# Minibinder design against a phosphopantetheine attachment site

The target was a phosphopantetheine attachment site from Amycolatopsis.

Target sequence: MSEKTAVTPAELRAFVVDHVARTTGLPAGEVDPAQPISALGVDSVHAIDLVVACERFLGRPVPDDLLWRALSIDAMVEQLTGGQG

Starting binder sequence: SNNPFETEEEREHRRLIRKVKRVLKKLFELFMEMKRRGISEEDKELYAMVRQAMIELVAFLEYARENAPELYADPGDEGMEEFLEEVKRELQ

Predicted complex (target, then binder):
Amino acid sequence: MSEKTAVTPAELRAFVVDHVARTTGLPAGEVDPAQPISALGVDSVHAIDLVVACERFLGRPVPDDLLWRALSIDAMVEQLTGGQG
Amino acid sequence: SNNPFETEEEREHRRLIRKVKRVLKKLFELFMEMKRRGISEEDKELYAMVRQAMIELVAFLEYARENAPELYADPGDEGMEEFLEEVKRELQ
Repeated sequence: MSEKTAVTPAELRAFVVDHVARTTGLPAGEVDPAQPISALGVDSVHAIDLVVACERFLGRPVPDDLLWRALSIDAMVEQLTGGQG
Repeated sequence: SNNPFETEEEREHRRLIRKVKRVLKKLFELFMEMKRRGISEEDKELYAMVRQAMIELVAFLEYARENAPELYADPGDEGMEEFLEEVKRELQ
């Protein structure tokens, strides 16, 4: 990982899947990135914790409104990396 | 940021608490706007999701205040306790 290169969608997806697995207790292979995160057992506090973790991983702010859009991990990754170009 | 001796874990926890407070304020604004305008059939699921999220965030902040008061306390956060009481009243 370079010092200041943009995080790729694949890198972000892996990070998010790992974070969700740790917070829900699911094995990483059972975290379905196409399912809404609420369906994976991620409550509102865990969703905010995920946002904080993503901000640190990306090195930039992440929109708070992800929390009430019922997004999947795939959708989050697309939104957070698609806006970066 | 005021405590240079904080561990990394404590800094992350403080960051989470601050973010939860900020998100709760935004959710409360949305919640009250929906209540003021009337809740349409199309908004019923969003209203329920916002209401449930607010319940969970209040519970988290109350737990943090009781169990991690040094991390919960924030110099720029005057009025937070009155705000939490207002949120709880509106959730009844």

All structures and binding changes described here were predicted by computation, and none was measured.

## 1. F60L

The first round changed Phe60, in the binder's second helix, which rested against the target's Val45. The predicted effect of F60L was strongly unfavorable for binding. The variant could not be placed on the target with confidence. Leucine is hydrophobic too, so the loss suggested that this spot needed the size or flat face of the ring. The starting design remained the running best.

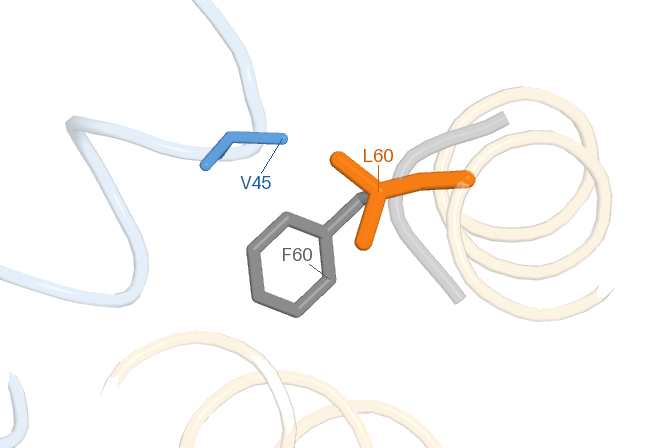
F60L beside the target's Val45, with the old side chain in gray, the new one in orange and target residues in blue. The close-ups each come from a single predicted structure, whose polar contacts are dashed; the text follows the consensus of the predictions, so the two can differ.

## 2. K19A and M49F

Lys19, in the binder's first helix, lay against the target's Ile48 and Val52 and formed salt bridges with its Glu55 and Asp64. Met49, in the second helix, only grazed the target's Trp68 and Ala70. With K19A and M49F, binding was predicted to be tighter than in the running best, and both changes were carried forward.

Ala19 gave up the salt bridges and hardly reached Ile48 and Val52, while Phe49 settled against the target's Leu67 and Trp68. Nearby, the binder's Arg15 came to rest on the target's Arg56, and the binder's Glu12 lost its salt bridge to that residue. Better hydrophobic packing may have outweighed the lost charge pairs, but neither change was tested alone.

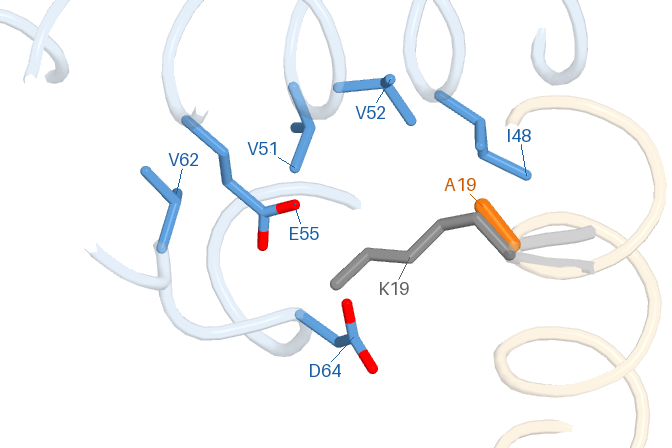
K19A with the target's Ile48, Val51, Val52, Glu55, Val62 and Asp64.

## 3. L46F

Leu46, in the binder's second helix, touched the target's Trp68. When introduced into this binder, L46F had no appreciable effect on predicted binding. Phe46 met the same tryptophan and found no other partner, so leucine apparently already supplied the useful hydrophobic surface. The change was not kept.

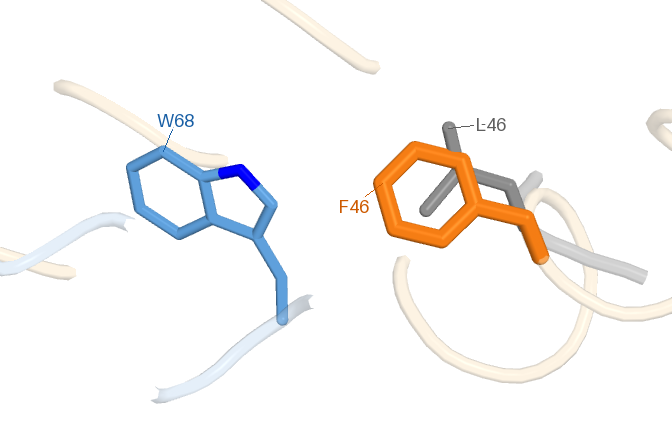
L46F next to the target's Trp68.

## 4. E6D

Glu6 sat in a loop near the binder's N-terminus and had no lasting contact with the target. The E6D variant was predicted to bind about as well as the running best. Asp6 also stayed clear of the target, and shortening an acidic side chain there probably left the interface undisturbed. Glu6 was retained.

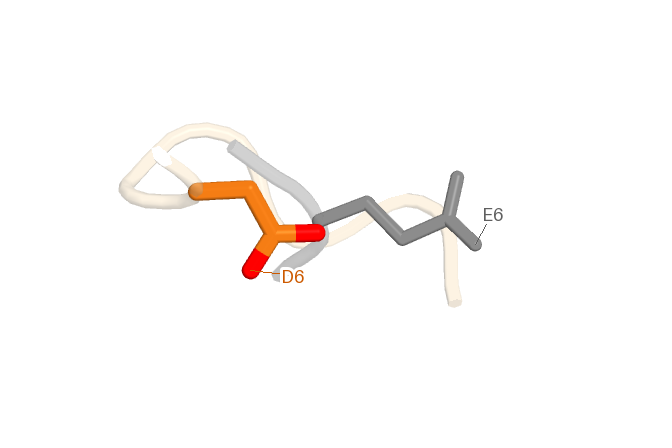
E6D, with no target residue near enough to draw.

## 5. L16F and E56H

Leu16, in the binder's first helix, packed against the target's Ile48 and Asp49. The binder's Glu56, in the second helix, lay against the target's Ser44 and hydrogen-bonded to both its side chain and its backbone, close to the like charge of the target's Asp43. The variant with L16F and E56H was expected to bind far less strongly, and it was discarded.

No reliable bound arrangement emerged. Phenylalanine may have crowded the target's surface, and histidine could hardly copy the hydrogen bonding of a carboxylate. Either change, or both, could have been responsible.

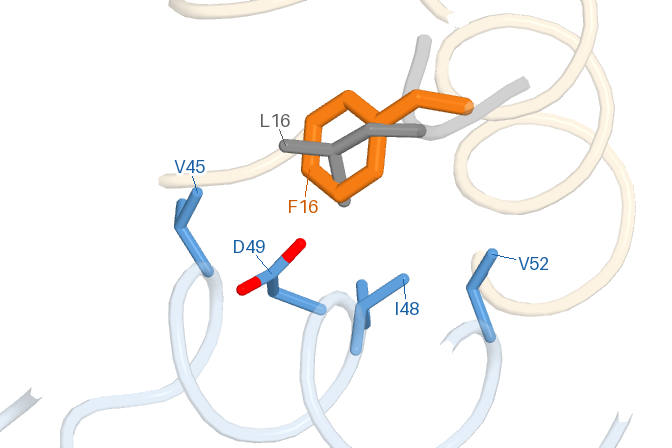
L16F with the target's Val45, Ile48, Asp49 and Val52.

## 6. F60V

This round returned to the binder's Phe60 and its contact with the target's Val45. The computed effect of F60V was very unfavorable for binding, so Phe60 stayed. As with leucine, the position of the binder on the target became uncertain. The two results together suggested that a smaller aliphatic side chain could not fill the space occupied by the ring.

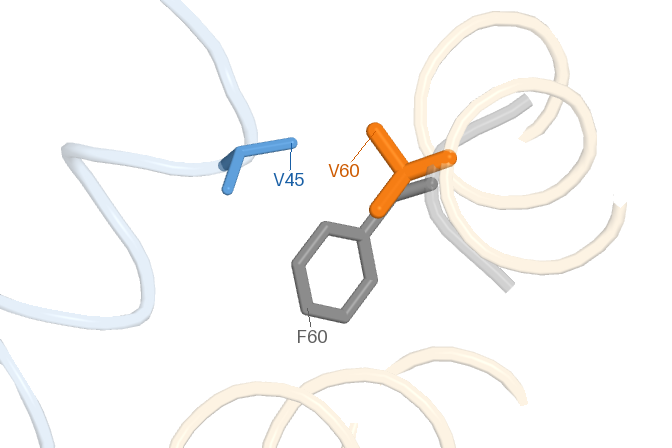
F60V beside the target's Val45.

## 7. E8D

Glu8, early in the binder's first helix, formed a salt bridge with the target's Arg56. The E8D variant was probably indistinguishable from the running best in predicted binding, and it was not adopted.

The shorter Asp8 no longer held on to the target, but the binder's Glu12 regained its salt bridge with Arg56. The binder's Val23 also lost touch with the target's Asp64. One acidic residue seemed able to stand in for another at this edge of the interface.

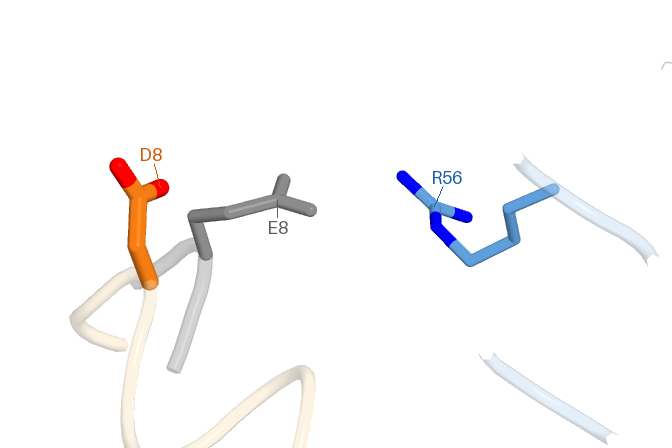
E8D and the target's Arg56.

## 8. A59P

Ala59, in the binder's second helix, made no steady contact with the target. Introducing A59P improved predicted binding, and the variant became the running best.

Pro59 made no steady contact either, so the contacts did not explain the gain. Proline restricts the backbone and often bends a helix, and it might have adjusted how the binder's nearby Glu56, Leu57 and Phe60 were presented. That remained a conjecture.

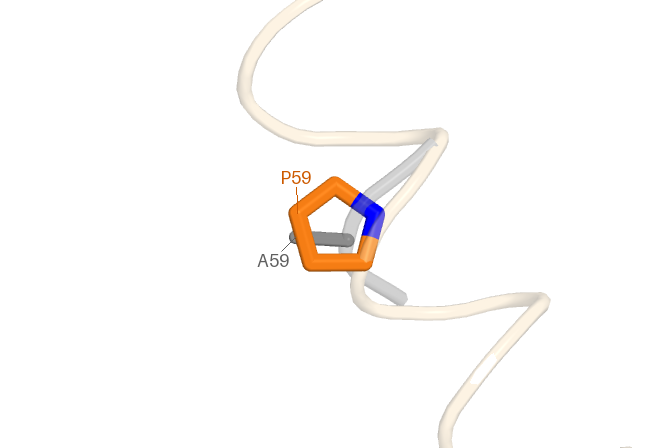
A59P, with no target residue close enough to show.

## 9. K26R and R51V

Lys26, in the binder's first helix, lay against the target's Asp64 and Trp68 and formed a salt bridge with the aspartate. The binder's Arg51, in the second helix, had no regular partner on the target. The variant with K26R and R51V bound about equally well in the prediction, and neither change was kept.

Arg26 preserved the salt bridge but not the packing, and Val51 stayed out of contact. Keeping a positive charge near Asp64 may have been enough here.

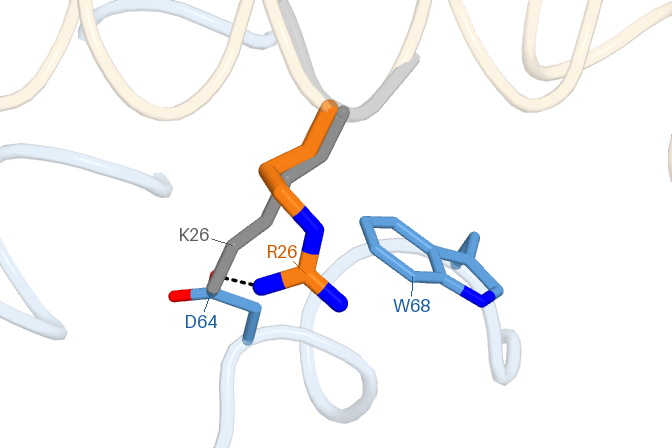
K26R with the target's Asp64 and Trp68.

## 10. A19S and E56T

The binder's Ala19 brushed the target's Ile48 and Val52, and its Glu56 hydrogen-bonded to the target's Ser44. The variant with A19S and E56T was predicted to bind less strongly and was set aside.

Ser19 made the same faint contacts as alanine. Thr56 still touched Ser44 but formed none of the hydrogen bonds. The binder's Arg15 also stopped packing against the target's Arg56, as did its Lys26 against the target's Asp64. Threonine's short reach was a plausible cause, although a polar serine beside hydrophobic residues could have contributed.

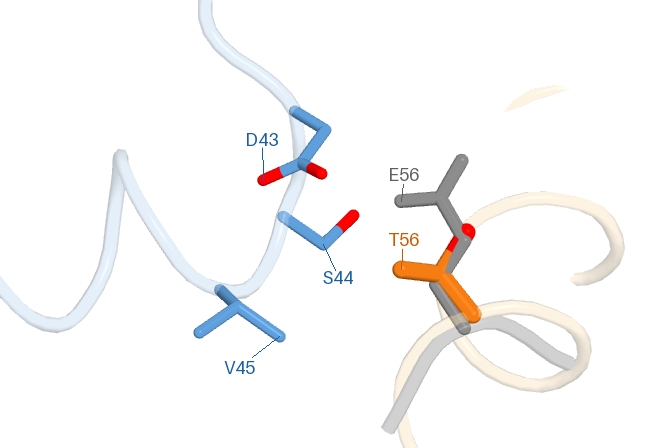
E56T with the target's Asp43, Ser44 and Val45.

## 11. K25R

Lys25 belonged to the binder's first helix and did not engage the target. The modelled effect of K25R was neutral for binding. Arg25 likewise found no partner, so exchanging one positive side chain for another probably altered little that the target could sense. The running best kept its lysine.

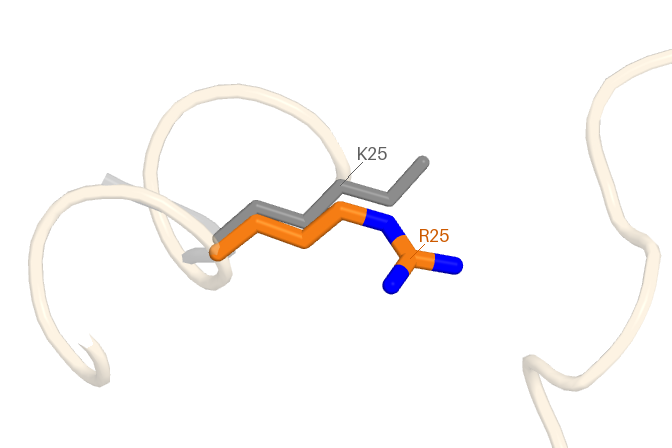
K25R, with no target residue within drawing range.

## 12. A19I and E56V

This round again changed the binder's Ala19, at the margin of the target's Ile48 and Val52, and its Glu56, the hydrogen-bond partner of the target's Ser44. With A19I and E56V, predicted binding was much looser than in the running best, and both changes were dropped.

The prediction gave no trustworthy complex. A valine side chain cannot form hydrogen bonds, which fitted the idea that Ser44 needed a polar partner. The branched isoleucine might also have fitted poorly at position 19.

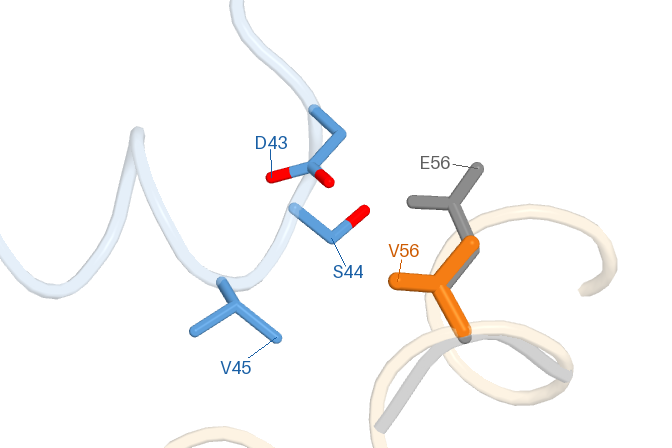
E56V, laid onto the earlier design's pose, with the target's Asp43, Ser44 and Val45.

## 13. R22K and K26P

Arg22 and Lys26, a turn apart in the binder's first helix, both formed salt bridges with the target's Asp64. Lys26 also packed against that residue and the target's Trp68. Introduced together, R22K and K26P impaired predicted binding and were not carried forward.

Neither Lys22 nor Pro26 kept a steady contact, so Asp64 lost both of these positive partners. That loss probably mattered, and proline may also have distorted a helix running along the interface. The round did not separate these effects.

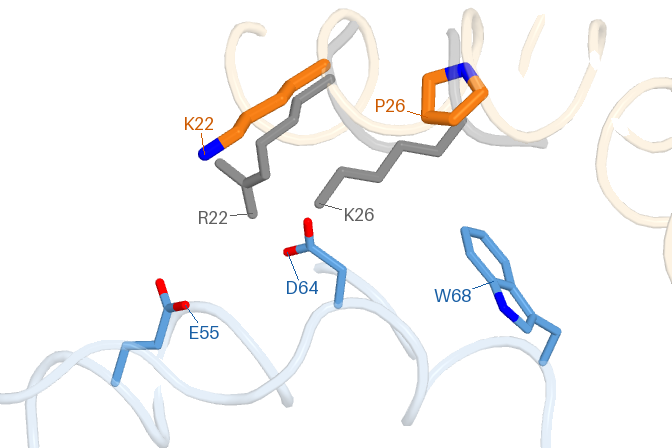
R22K and K26P with the target's Glu55, Asp64 and Trp68.

## 14. L27I and E56N

Leu27, in the binder's first helix, rested on the target's Trp68, while the binder's Glu56 held the side chain and backbone of the target's Ser44. The variant with L27I and E56N was predicted to bind far worse, so the running best stood.

Ile27 touched the target's Ile48 in place of Trp68. Asn56 kept a hydrogen bond to Ser44 but lost the backbone bond and the packing. Reduced cover of the tryptophan and a shorter, uncharged partner for the serine could each have contributed.

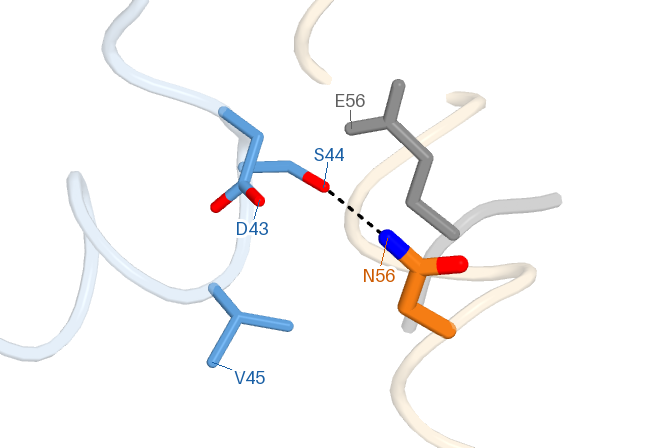
E56N with the target's Asp43, Ser44 and Val45.

## 15. L16N and E56H

The binder's Leu16 lay against the target's Ile48 and Asp49, and its Glu56 was paired with the target's Ser44. The variant with L16N and E56H was expected to bind much less strongly and was rejected.

As in round 5, no dependable binding pose was found. The shared E56H was a natural suspect, but both rounds also removed Leu16, and a polar asparagine would be a poor partner for Ile48.

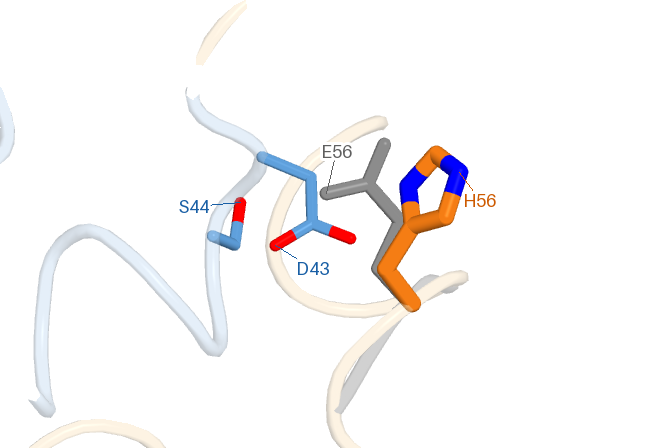
E56H, placed on the earlier design's pose, with the target's Asp43 and Ser44.

## 16. A19K and F49M

The binder's Ala19 scarcely reached the target's Ile48 and Val52, while its Phe49 packed against the target's Leu67 and Trp68. A19K and F49M restored the starting residues, with Pro59 still in place. The predicted effect was unfavorable for binding, and Ala19 and Phe49 were retained.

Lys19 recovered its packing and its salt bridges with the target's Glu55 and Asp64, and the binder's Glu12 paired with the target's Arg56 again. Met49 touched the target's Trp68 and Ala70 but not Leu67. The binder's Arg15, Lys26 and Leu46 stopped packing against the target's Arg56, Asp64 and Trp68, respectively. As in round 2, the extra salt bridges seemed to be worth less than the packing that came with the Ala19 and Phe49 pair.

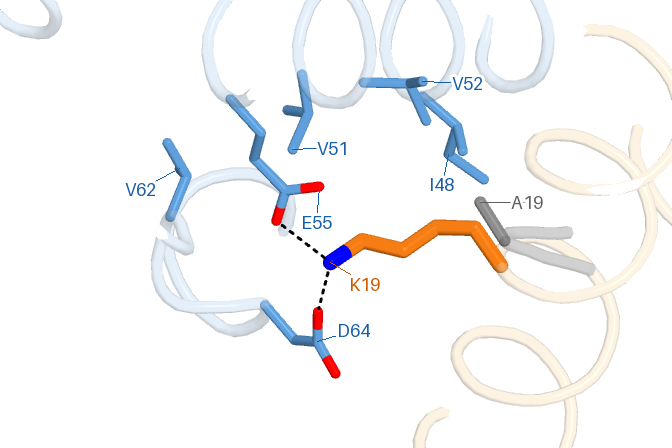
A19K with the target's Ile48, Val51, Val52, Glu55, Val62 and Asp64.

## 17. V20L and K26R

Val20, in the binder's first helix, sat against the target's Ile48. The binder's Lys26 touched the target's Trp68 and formed a salt bridge with its Asp64. The variant with V20L and K26R was predicted to be far looser than the running best and was not kept.

Leu20 reached the target's Val45 as well as Ile48, and Arg26 kept the salt bridge and the Trp68 contact, so the contacts alone did not account for the drop. Because K26R had been tolerated alongside R51V in round 9, crowding by the larger leucine seemed the likelier cause, though V20L was not tested alone.

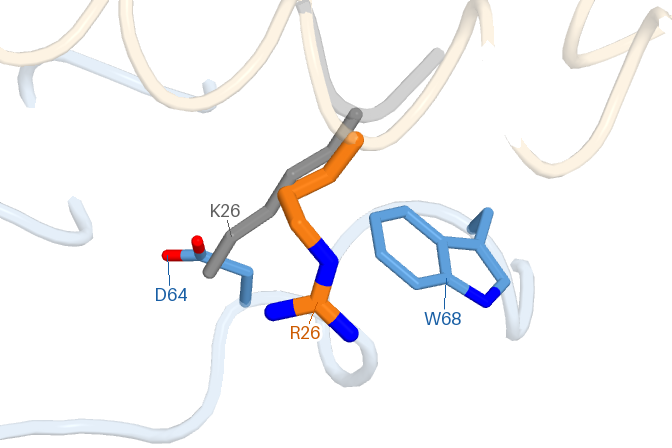
K26R with the target's Asp64 and Trp68.

## 18. E45D

The binder's Glu45, in the second helix, had no persistent contact with the target. When introduced into this binder, E45D left predicted binding essentially unchanged. Asp45 carried the same charge and also stayed out of contact, which probably explained the lack of effect. The change was not adopted.

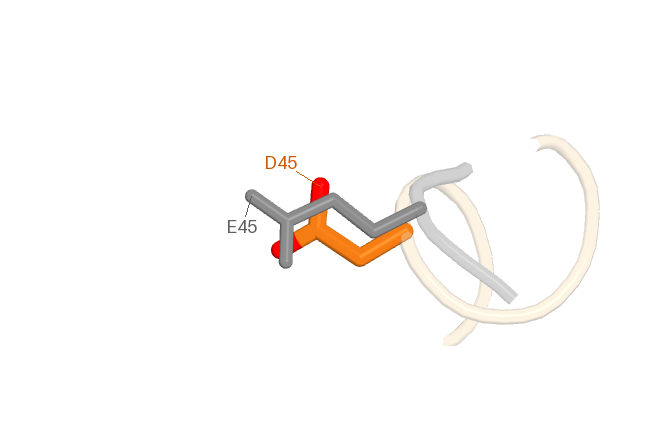
E45D, with no target residue nearby to draw.

## Final design and what the target favored

The best design overall came from round 8 and carried K19A, M49F and A59P. It was predicted to bind far better than the starting design, with a confidently modelled interface.

Final binder sequence: SNNPFETEEEREHRRLIRAVKRVLKKLFELFMEMKRRGISEEDKELYAFVRQAMIELVPFLEYARENAPELYADPGDEGMEEFLEEVKRELQ

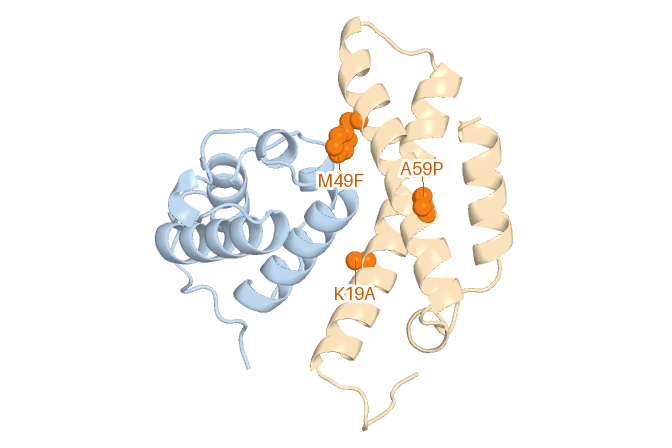
The final complex, with the target in pale blue, the binder in pale orange and the side chains that differ from the start as orange spheres.

The predictions favored closely fitted hydrophobic side chains on both binder helices. The binder's Leu16, Val20, Val23 and Leu57 surrounded the target's Ile48, and its Leu57 and Phe60 covered the target's Val45. The binder's Leu27, Leu30, Leu46 and Phe49 gathered around the target's Trp68, with Val23 and Phe49 also reaching the target's Leu67. Phenylalanine was strongly preferred at binder position 60, whereas position 46 accepted leucine or phenylalanine. Ala19 and Phe49 were favored as a pair, and Pro59 helped without touching the target.

Among polar contacts, the predictions favored glutamate at binder position 56 to hydrogen-bond with the target's Ser44. Every variant lacking it fared worse, although each carried a second change. They also favored positive side chains facing the target's Asp64, with arginine at binder position 22 and lysine or arginine at 26. Conservative changes at binder positions 6, 8, 25 and 45 made little difference.

The predictions argued most clearly against smaller aliphatic residues at binder position 60. With less certainty, because the changes came in pairs, they argued against replacing the binder's Glu56, Leu16 or Leu27, enlarging its Val20, placing proline at position 26, or gaining salt bridges at the expense of hydrophobic packing.